The target is a cupin domain protein from Alphaproteobacteria, and the binder is a 69-residue minibinder.

Target sequence: MSKNLNPIVRSCATILTALAISSGAVAQDAALTDPDLYKTLFENDGVRVLEYRDEPGARTSMHEHPAFVVNALSAFERRLTLPDGKVLNRSFVPGQVLFSEGRTHMGENTGTTPTHIIMVELK
Starting binder sequence: DKFSEMKEELKRMMRAHKRMLKAAEALEKEAKKTGDKNKEELVKFLKMAASAFRSQIKKMQRELIAENN

Co-folded model of the target and the binder:
Amino acid sequence: MSKNLNPIVRSCATILTALAISSGAVAQDAALTDPDLYKTLFENDGVRVLEYRDEPGARTSMHEHPAFVVNALSAFERRLTLPDGKVLNRSFVPGQVLFSEGRTHMGENTGTTPTHIIMVELK
Amino acid sequence: DKFSEMKEELKRMMRAHKRMLKAAEALEKEAKKTGDKNKEELVKFLKMAASAFRSQIKKMQRELIAENN
């Protein structure tokens, strides 16, 4: 490591060093990253059925799902953030169904009502 | 191309639907064998969810036909 940096350049070098250390985190299973929000209801060699509940303002960790089907049990609003910073805003009504490919994301309840869903993960 | 993407998505959705039905059947057999009421309720939910998902698959099938025409 070079110690020849000027005092002014030190601030810039620190910033650049922090950016160079960015985002080595490995996405993990949702039931492991957010065990207080996800509850396993059923699991076999083909599927895992999770129940998810949260309150307005709640956020998950960045986590990974295989392909899944979401079934909304309540009306709610969510913001999903992908690893590259892309944001998806979604609204749900009770009975609504959504299929998604496997992905890594974090989610936030951006509405005024609880999130309540049953998620069927496809192994 | 949009048409190709829709076809691939439809294939994945159809496979997912089959797996949901298969899971509901497996859970139903277990629930009947053991008399587990919680599993009986989950079976009812999975069947309803699979039915709602089938409706979405049918919508996509109609959209695929329209896109091809």
């Amino acid at each position: 490591m070079s110690k020849n940096l000027n005092p002014i350049v030190r601030s810039c070098a620190t910033i650049l060093t922090a950016l160079a250390i960015s985002s080595g985190a490995v996405a993990q299973d949702a039931a492991l990253t957010d065990p207080d929000l996800y509850k396993t209801l059923f699991e076999n060699d083909g599927v895992r059925v999770l129940e998810y509940r949260d309150e307005p303002g709640a956020r998950t960790s960045m986590h990974e799902h295989p392909a899944f089907v979401v079934n909304a049990l309540s009306a709610f609003e969510r913001r999903l953030t992908l690893p590259d910073g892309k944001v998806l805003n979604r609204s749900f009504v009770p009975g609504q169904v959504l299929f998604s490919e496997g992905r890594t994301h974090m989610g936030e309840n951006t509405g005024t009502t609880p999130t309540h869903i049953i998620m069927v993960e496809l192994k | 191309d949009k048409f190709s993407e829709m076809k691939e998505e439809l294939k994945r959705m159809m496979r997912a639907h089959k797996r949901m039905l298969k899971a509901a059947e497996a859970l139903e057999k277990e629930a009947k064998k053991t008399g587990d009421k919680n599993k009986e309720e989950l079976v009812k939910f999975l069947k309803m969810a699979a039915s709602a998902f089938r409706s979405q698959i049918k919508k996509m099938q109609r959209e695929l036909i329209a896109e091809n025409n």

Every structure and every binding effect described here is inferred by computation; none has been observed in an experiment.

## Variant 1: A16S/A52G

Two small residues change, one on each helix that faces the target. On helix 1 of the binder, A16 rests against the target's F99 and L122. On helix 2, A52 touches the target's V97. The edits make one side chain slightly larger and polar, and remove the other entirely.

Relative to the current lead, which is still the starting design, A16S/A52G is predicted to make an about equivalent binder of the target, so the lead stays. S16 keeps L122 but loses F99, and G52 hardly reaches V97. Elsewhere, the binder's L46 picks up V120 while F45 lets go of N71. These small gains and losses may roughly cancel.

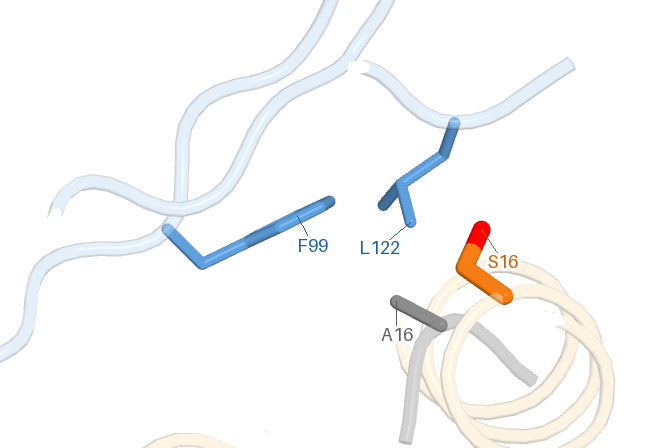
Close-up of A16S with the target's F99 and L122; the old side chain is gray, the new one orange and the target's residues blue. Only one of the repeated predictions is pictured each time, with dashes for its possible hydrogen bonds; the text counts only contacts that most of the models share.

## Variant 2: R19Q/E30N

R19, on helix 1, does two jobs: its side chain hydrogen-bonds to the backbone of the target's G46 and K123, and it also lies against L122. E30, near the end of the same helix, only grazes the target's F42. Both edits replace a charged side chain with a neutral, polar one.

Once R19Q/E30N is introduced, the interaction between binder and target is predicted to weaken, and the lead stays. The model no longer settles on a placement for the binder, so no new contacts can be read. Glutamine is shorter than arginine and carries no charge, which may cost position 19 its hold on the target, but the two edits are not separated here.

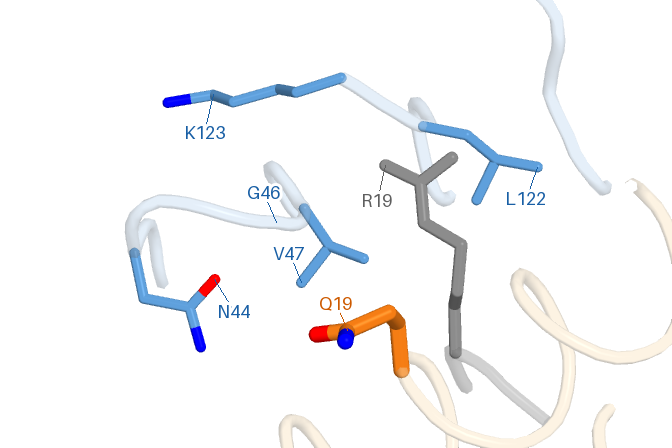
Close-up of R19Q with the target's N44, G46, V47, L122 and K123.

## Variant 3: A23L

A23 sits on helix 1, one turn beyond R19, and touches the target's V47. Leucine is just as nonpolar but considerably larger.

Against the current lead, A23L is predicted to leave a far poorer binder, and it is not carried forward. The binder's position becomes uncertain in the model. Since both residues are nonpolar, size is the likelier problem: there may be too little room beside V47 for the longer side chain.

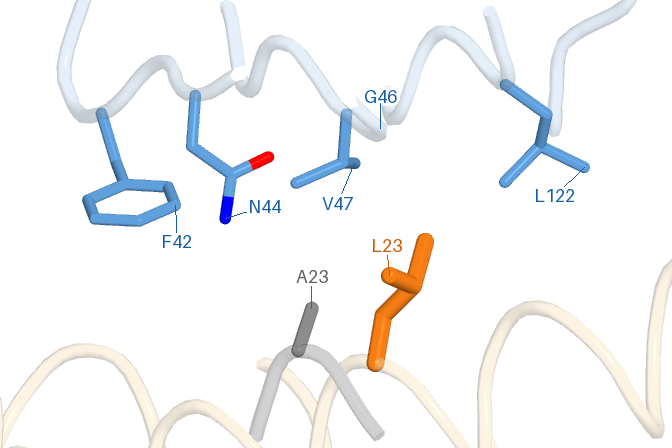
Close-up of A23L with the target's F42, N44, G46, V47 and L122.

## Variant 4: F53I

F53, on helix 2, lies among three target residues: V69, V97 and F99. The edit exchanges a flat aromatic ring for a smaller, branched aliphatic side chain.

If F53I were made, binding to the target would probably be untouched, or nearly so, and the lead stays. I53 still meets V69 and V97 but no longer F99, and the neighboring F45 loses its contacts with N71 and I118. Isoleucine remains nonpolar, which may be enough to satisfy the two valines.

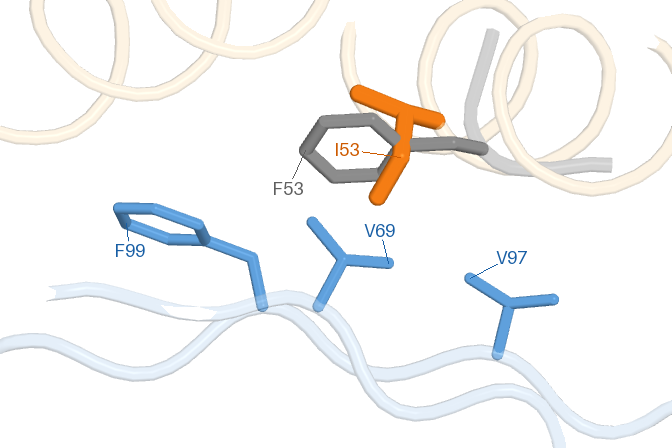
Close-up of F53I with the target's V69, V97 and F99.

## Variant 5: F45I

F45 is also on helix 2, and in the current lead it touches the target's N71, L73 and I118. The edit is the same exchange as before, aromatic for branched aliphatic, at a different point on the helix.

Binding by the F45I variant is predicted to surpass that of the current lead by a wide margin, and this design becomes the new lead. I45 keeps L73 and I118 and gives up N71. A compact aliphatic side chain may suit those two aliphatic partners better than a ring does, though the contacts alone do not account for so large a gain.

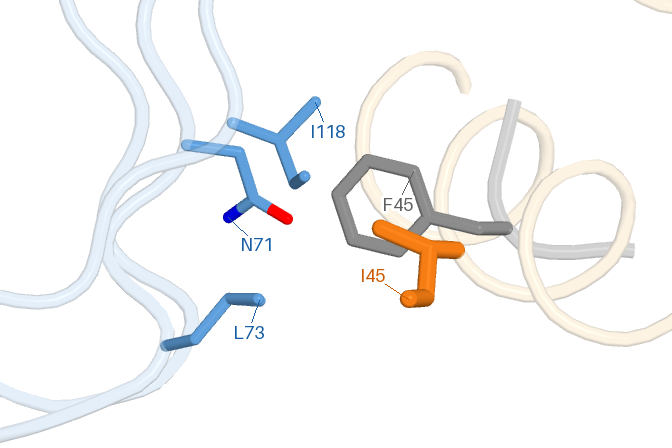
Close-up of F45I with the target's N71, L73 and I118.

## Variant 6: L46W

L46 sits right beside the newly changed position and touches the target's V49. Tryptophan brings a much larger aromatic side chain to the same spot.

Relative to the current lead, L46W is predicted to make a far poorer binder of the target, and the lead stays. W46 reaches V120 instead of V49. It is still in contact with a nonpolar residue, so the trouble may lie in the bulk rather than in any lack of greasiness.

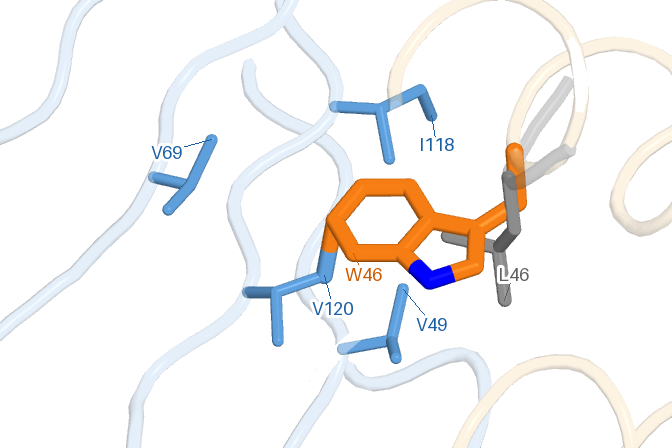
Close-up of L46W with the target's V49, V69, I118 and V120.

## Variant 7: A49Y/F53Y

Both edits are on helix 2. A49 is a small residue touching the target's N71, and F53 again lies against V69, V97 and F99. The first edit adds a large ring with a hydroxyl; the second adds only the hydroxyl to an existing ring.

Once A49Y/F53Y is introduced, the interaction between binder and target is predicted to weaken greatly, and the edits are dropped. The model finds no dependable placement for the binder. Extra bulk at 49, a polar group among nonpolar neighbors at 53, or both could be responsible; the pair cannot be untangled.

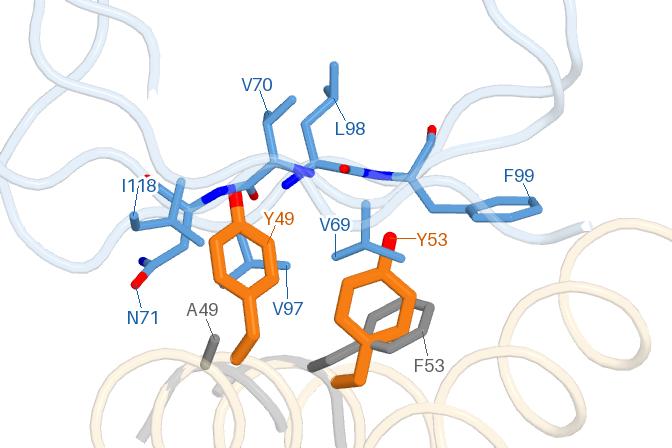
Close-up of A49Y and F53Y, laid onto the earlier design's pose, with the target's V69, V70, N71, V97, L98, F99 and I118.

## Variant 8: L46H

This variant returns to L46 and its contact with the target's V49. Histidine is nearer to leucine in size than tryptophan is, but it is polar.

Against the current lead, L46H is predicted to leave a far poorer binder, and the lead stays. Again the model cannot place the binder with confidence. A polar ring is a poor match for a valine, which probably contributes.

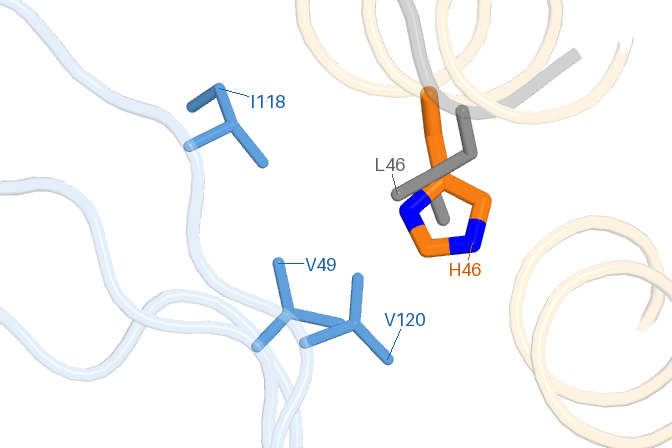
Close-up of L46H with the target's V49, I118 and V120.

## Variant 9: R19K/A23L

Two helix 1 positions change together. R19 hydrogen-bonds to the backbone of the target's G46 and K123 and touches L122, while A23 touches V47. Lysine keeps arginine's positive charge, and leucine is the larger residue already tried at 23.

If R19K/A23L were made, binding to the target would probably be severely compromised, and the lead stays. K19 keeps L122 but neither hydrogen bond, while L23 touches both F42 and V47. So the leucine gains a contact without any predicted benefit. A23L also fared badly alone in an earlier lead, which makes it the likelier culprit, though this variant does not prove it.

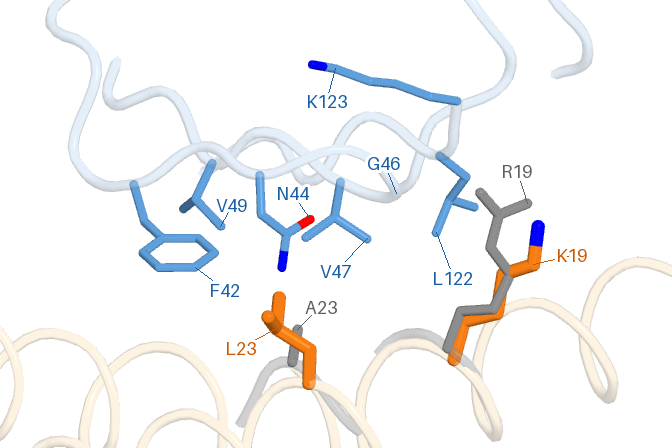
Close-up of R19K and A23L with the target's F42, N44, G46, V47, V49, L122 and K123.

## Variant 10: R19K/Q56N

R19K appears again, now paired with an edit on helix 2. R19 has the contacts just described. Q56 touches the target's V97, and its side chain hydrogen-bonds to that residue's backbone. Asparagine has the same amide group on a shorter side chain.

Binding by the R19K/Q56N variant is predicted to surpass that of the current lead, and this design becomes the new lead. K19 keeps L122 and the hydrogen bond to the backbone of K123, but not the one to G46. N56 keeps its hydrogen bond to the V97 backbone, and A16 regains mention as a neighbor of L122. The essential chemistry survives at both positions, but the contacts do not explain the improvement or show which edit matters.

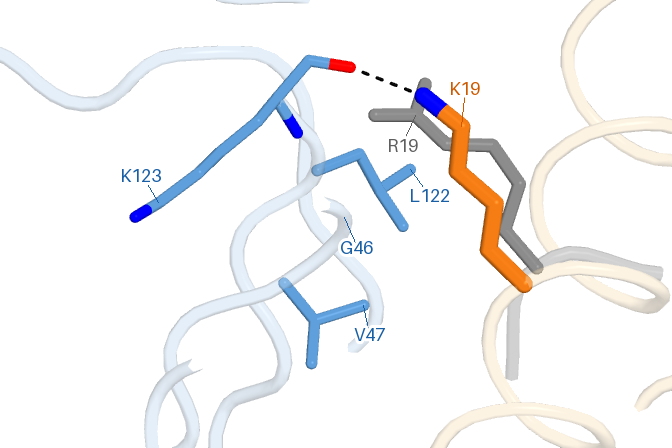
Close-up of R19K with the target's G46, V47, L122 and K123.

## Variant 11: L42I

L42 lies toward the start of helix 2 and touches the target's L41 and V49. Isoleucine has the same number of carbon atoms, but branches closer to the backbone.

Relative to the current lead, L42I is predicted to make a poorer binder of the target, and the lead stays. I42 keeps L41 and loses V49. The change of shape, with no change in polarity, seems to cost some nonpolar contact.

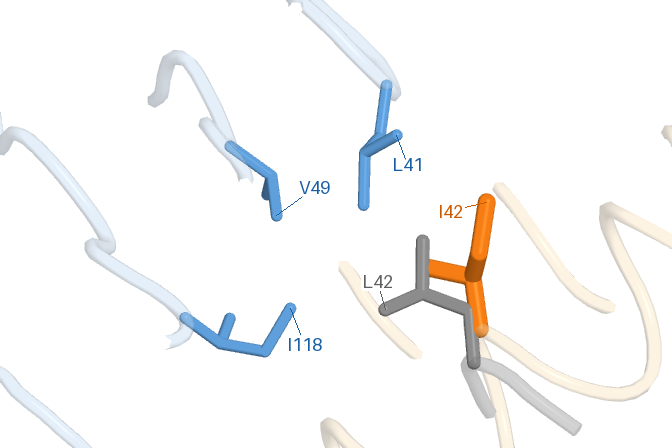
Close-up of L42I with the target's L41, V49 and I118.

## Variant 12: A16L/L42E

On helix 1, A16 touches the target's F99 and L122; on helix 2, L42 touches L41 and V49. One edit enlarges a small nonpolar residue, and the other puts a negative charge where a nonpolar side chain was.

Once A16L/L42E is introduced, the interaction between binder and target is predicted to weaken greatly, and the lead stays. The model gives no reliable placement. A charge facing leucine and valine is an unfavorable match, and the added bulk at 16 may also hurt, but the shares are unknown.

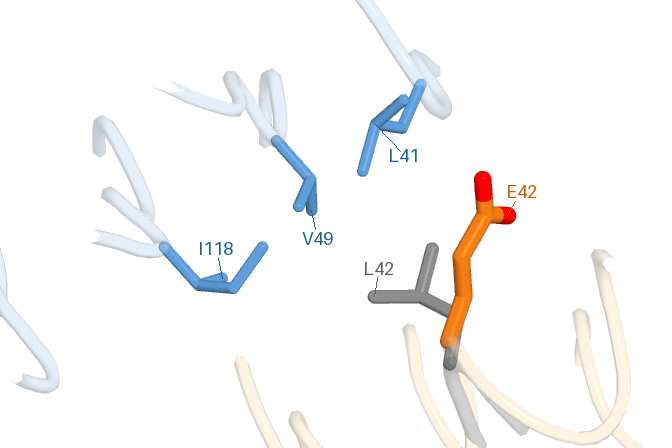
Close-up of L42E, laid onto the earlier design's pose, with the target's L41, V49 and I118.

## Variant 13: E9H

E9 is near the start of helix 1. It touches the target's F99, and in the starting model it also lies close to E101, a residue of the same charge. Histidine removes the negative charge and supplies an aromatic ring.

Against the current lead, E9H is predicted to leave a better binder, and it becomes the new lead. H9 still touches F99, so the list of contacts is unchanged. Relief from the repulsion between two negative charges is a plausible reason.

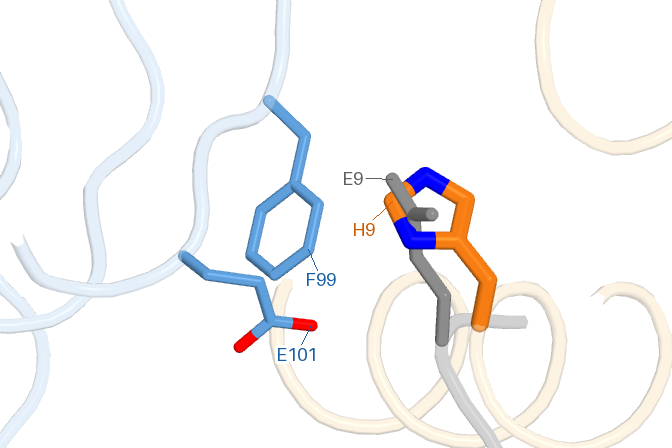
Close-up of E9H with the target's F99 and E101.

## Variant 14: E63D

E63 is toward the far end of helix 2 and has no steady contact with the target. Aspartate keeps the charge and shortens the side chain.

If E63D were made, binding to the target would probably be about the same, and the lead stays. D63 has no steady contact either, so there is little at the interface for this edit to alter.

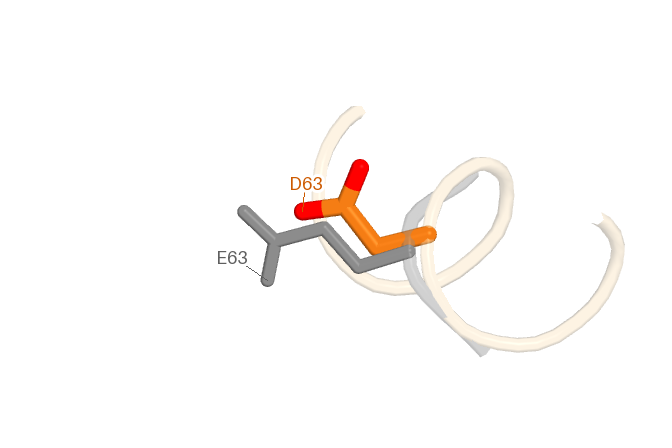
Close-up of E63D, where no target residue is close enough to be drawn.

## Variant 15: R12G/K19R

Both edits are on helix 1. R12 touches the target's F99 and E101 and forms a salt bridge with E101. K19 touches L122 and hydrogen-bonds to the backbone of K123. The first edit removes a whole side chain; the second restores the arginine of the starting design.

Binding by the R12G/K19R variant is predicted to resemble that of the current lead, which stays. G12 scarcely meets F99 or E101, but the binder's R15 now forms a salt bridge with E101, which may make up for the lost charge. R19 again hydrogen-bonds to the backbone of both G46 and K123 and touches L122, while A52 loses V97.

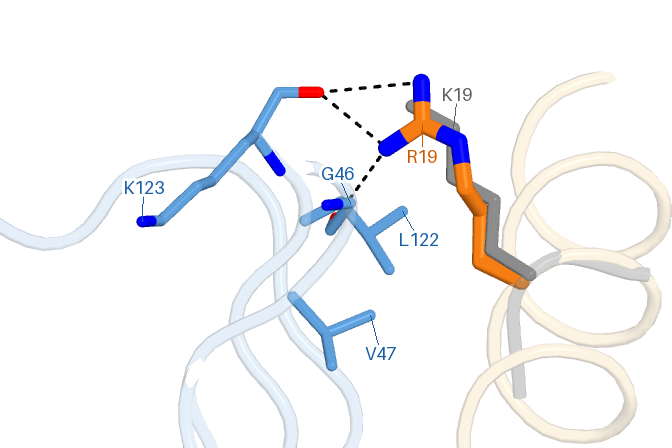
Close-up of K19R with the target's G46, V47, L122 and K123.

## Variant 16: M13F

M13, on helix 1, touches the target's F99. Phenylalanine exchanges a flexible nonpolar side chain for a rigid aromatic one.

Relative to the current lead, M13F is predicted to make a far poorer binder of the target, and the lead stays. F13 still touches F99, but N56, on the other helix, loses its hydrogen bond to the V97 backbone. The stiffer ring may fit less easily here and disturb the placement of the binder, though the contacts only hint at this.

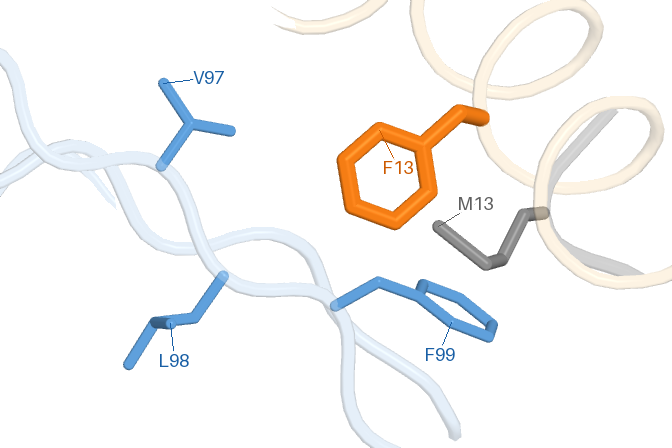
Close-up of M13F with the target's V97, L98 and F99.

## The best design and what this target wants

The overall best is the lead set by E9H. It carries E9H, R19K, F45I and Q56N, and is predicted to bind far better than the starting design.

Final binder sequence: DKFSEMKEHLKRMMRAHKKMLKAAEALEKEAKKTGDKNKEELVKILKMAASAFRSNIKKMQRELIAENN

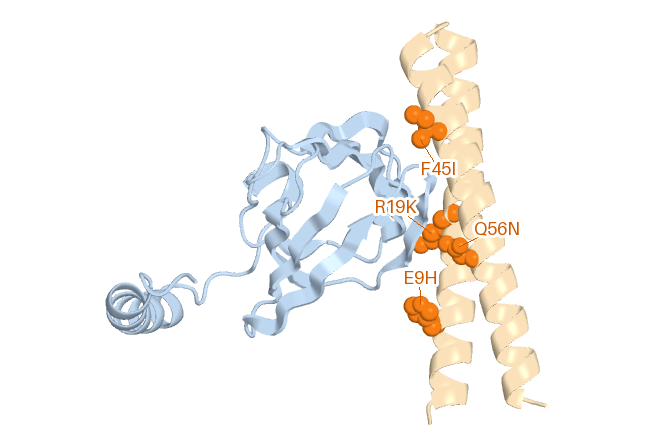
The whole final complex, with the target pale blue, the binder pale orange and the side chains that differ from the start shown as orange spheres.

This target presents a largely nonpolar surface edged with polar and charged groups, and the predictions favor a binder that mirrors it.

Along helix 2, they favor aliphatic side chains: leucine at 42 and 46, and isoleucine at 45. Position 42 loses ground even with isoleucine, and 46 tolerates neither a large ring nor a polar one. Position 53 accepts phenylalanine or isoleucine, facing V69 and V97.

On helix 1, they favor methionine at 13 and a small residue at 23, where leucine fails both alone and in combination. Alanine also serves at 16 and 49, but the larger residues tried there came with other edits, so the case against them is weaker.

At the edges, the predictions favor a positive charge at 19, as either lysine or arginine, and a short amide at 56 that can reach the V97 backbone. Near the target's E101, they favor avoiding a negative charge at 9 and keeping a positive one within reach, from R12 or perhaps R15.

The main things to avoid are added bulk where the helices sit close to the target, and polar or charged groups facing its nonpolar residues. A contact gained is no guarantee of a better design: A23L touches more of the target in one model and is still predicted to do badly, while F45I touches less and is predicted to do much better.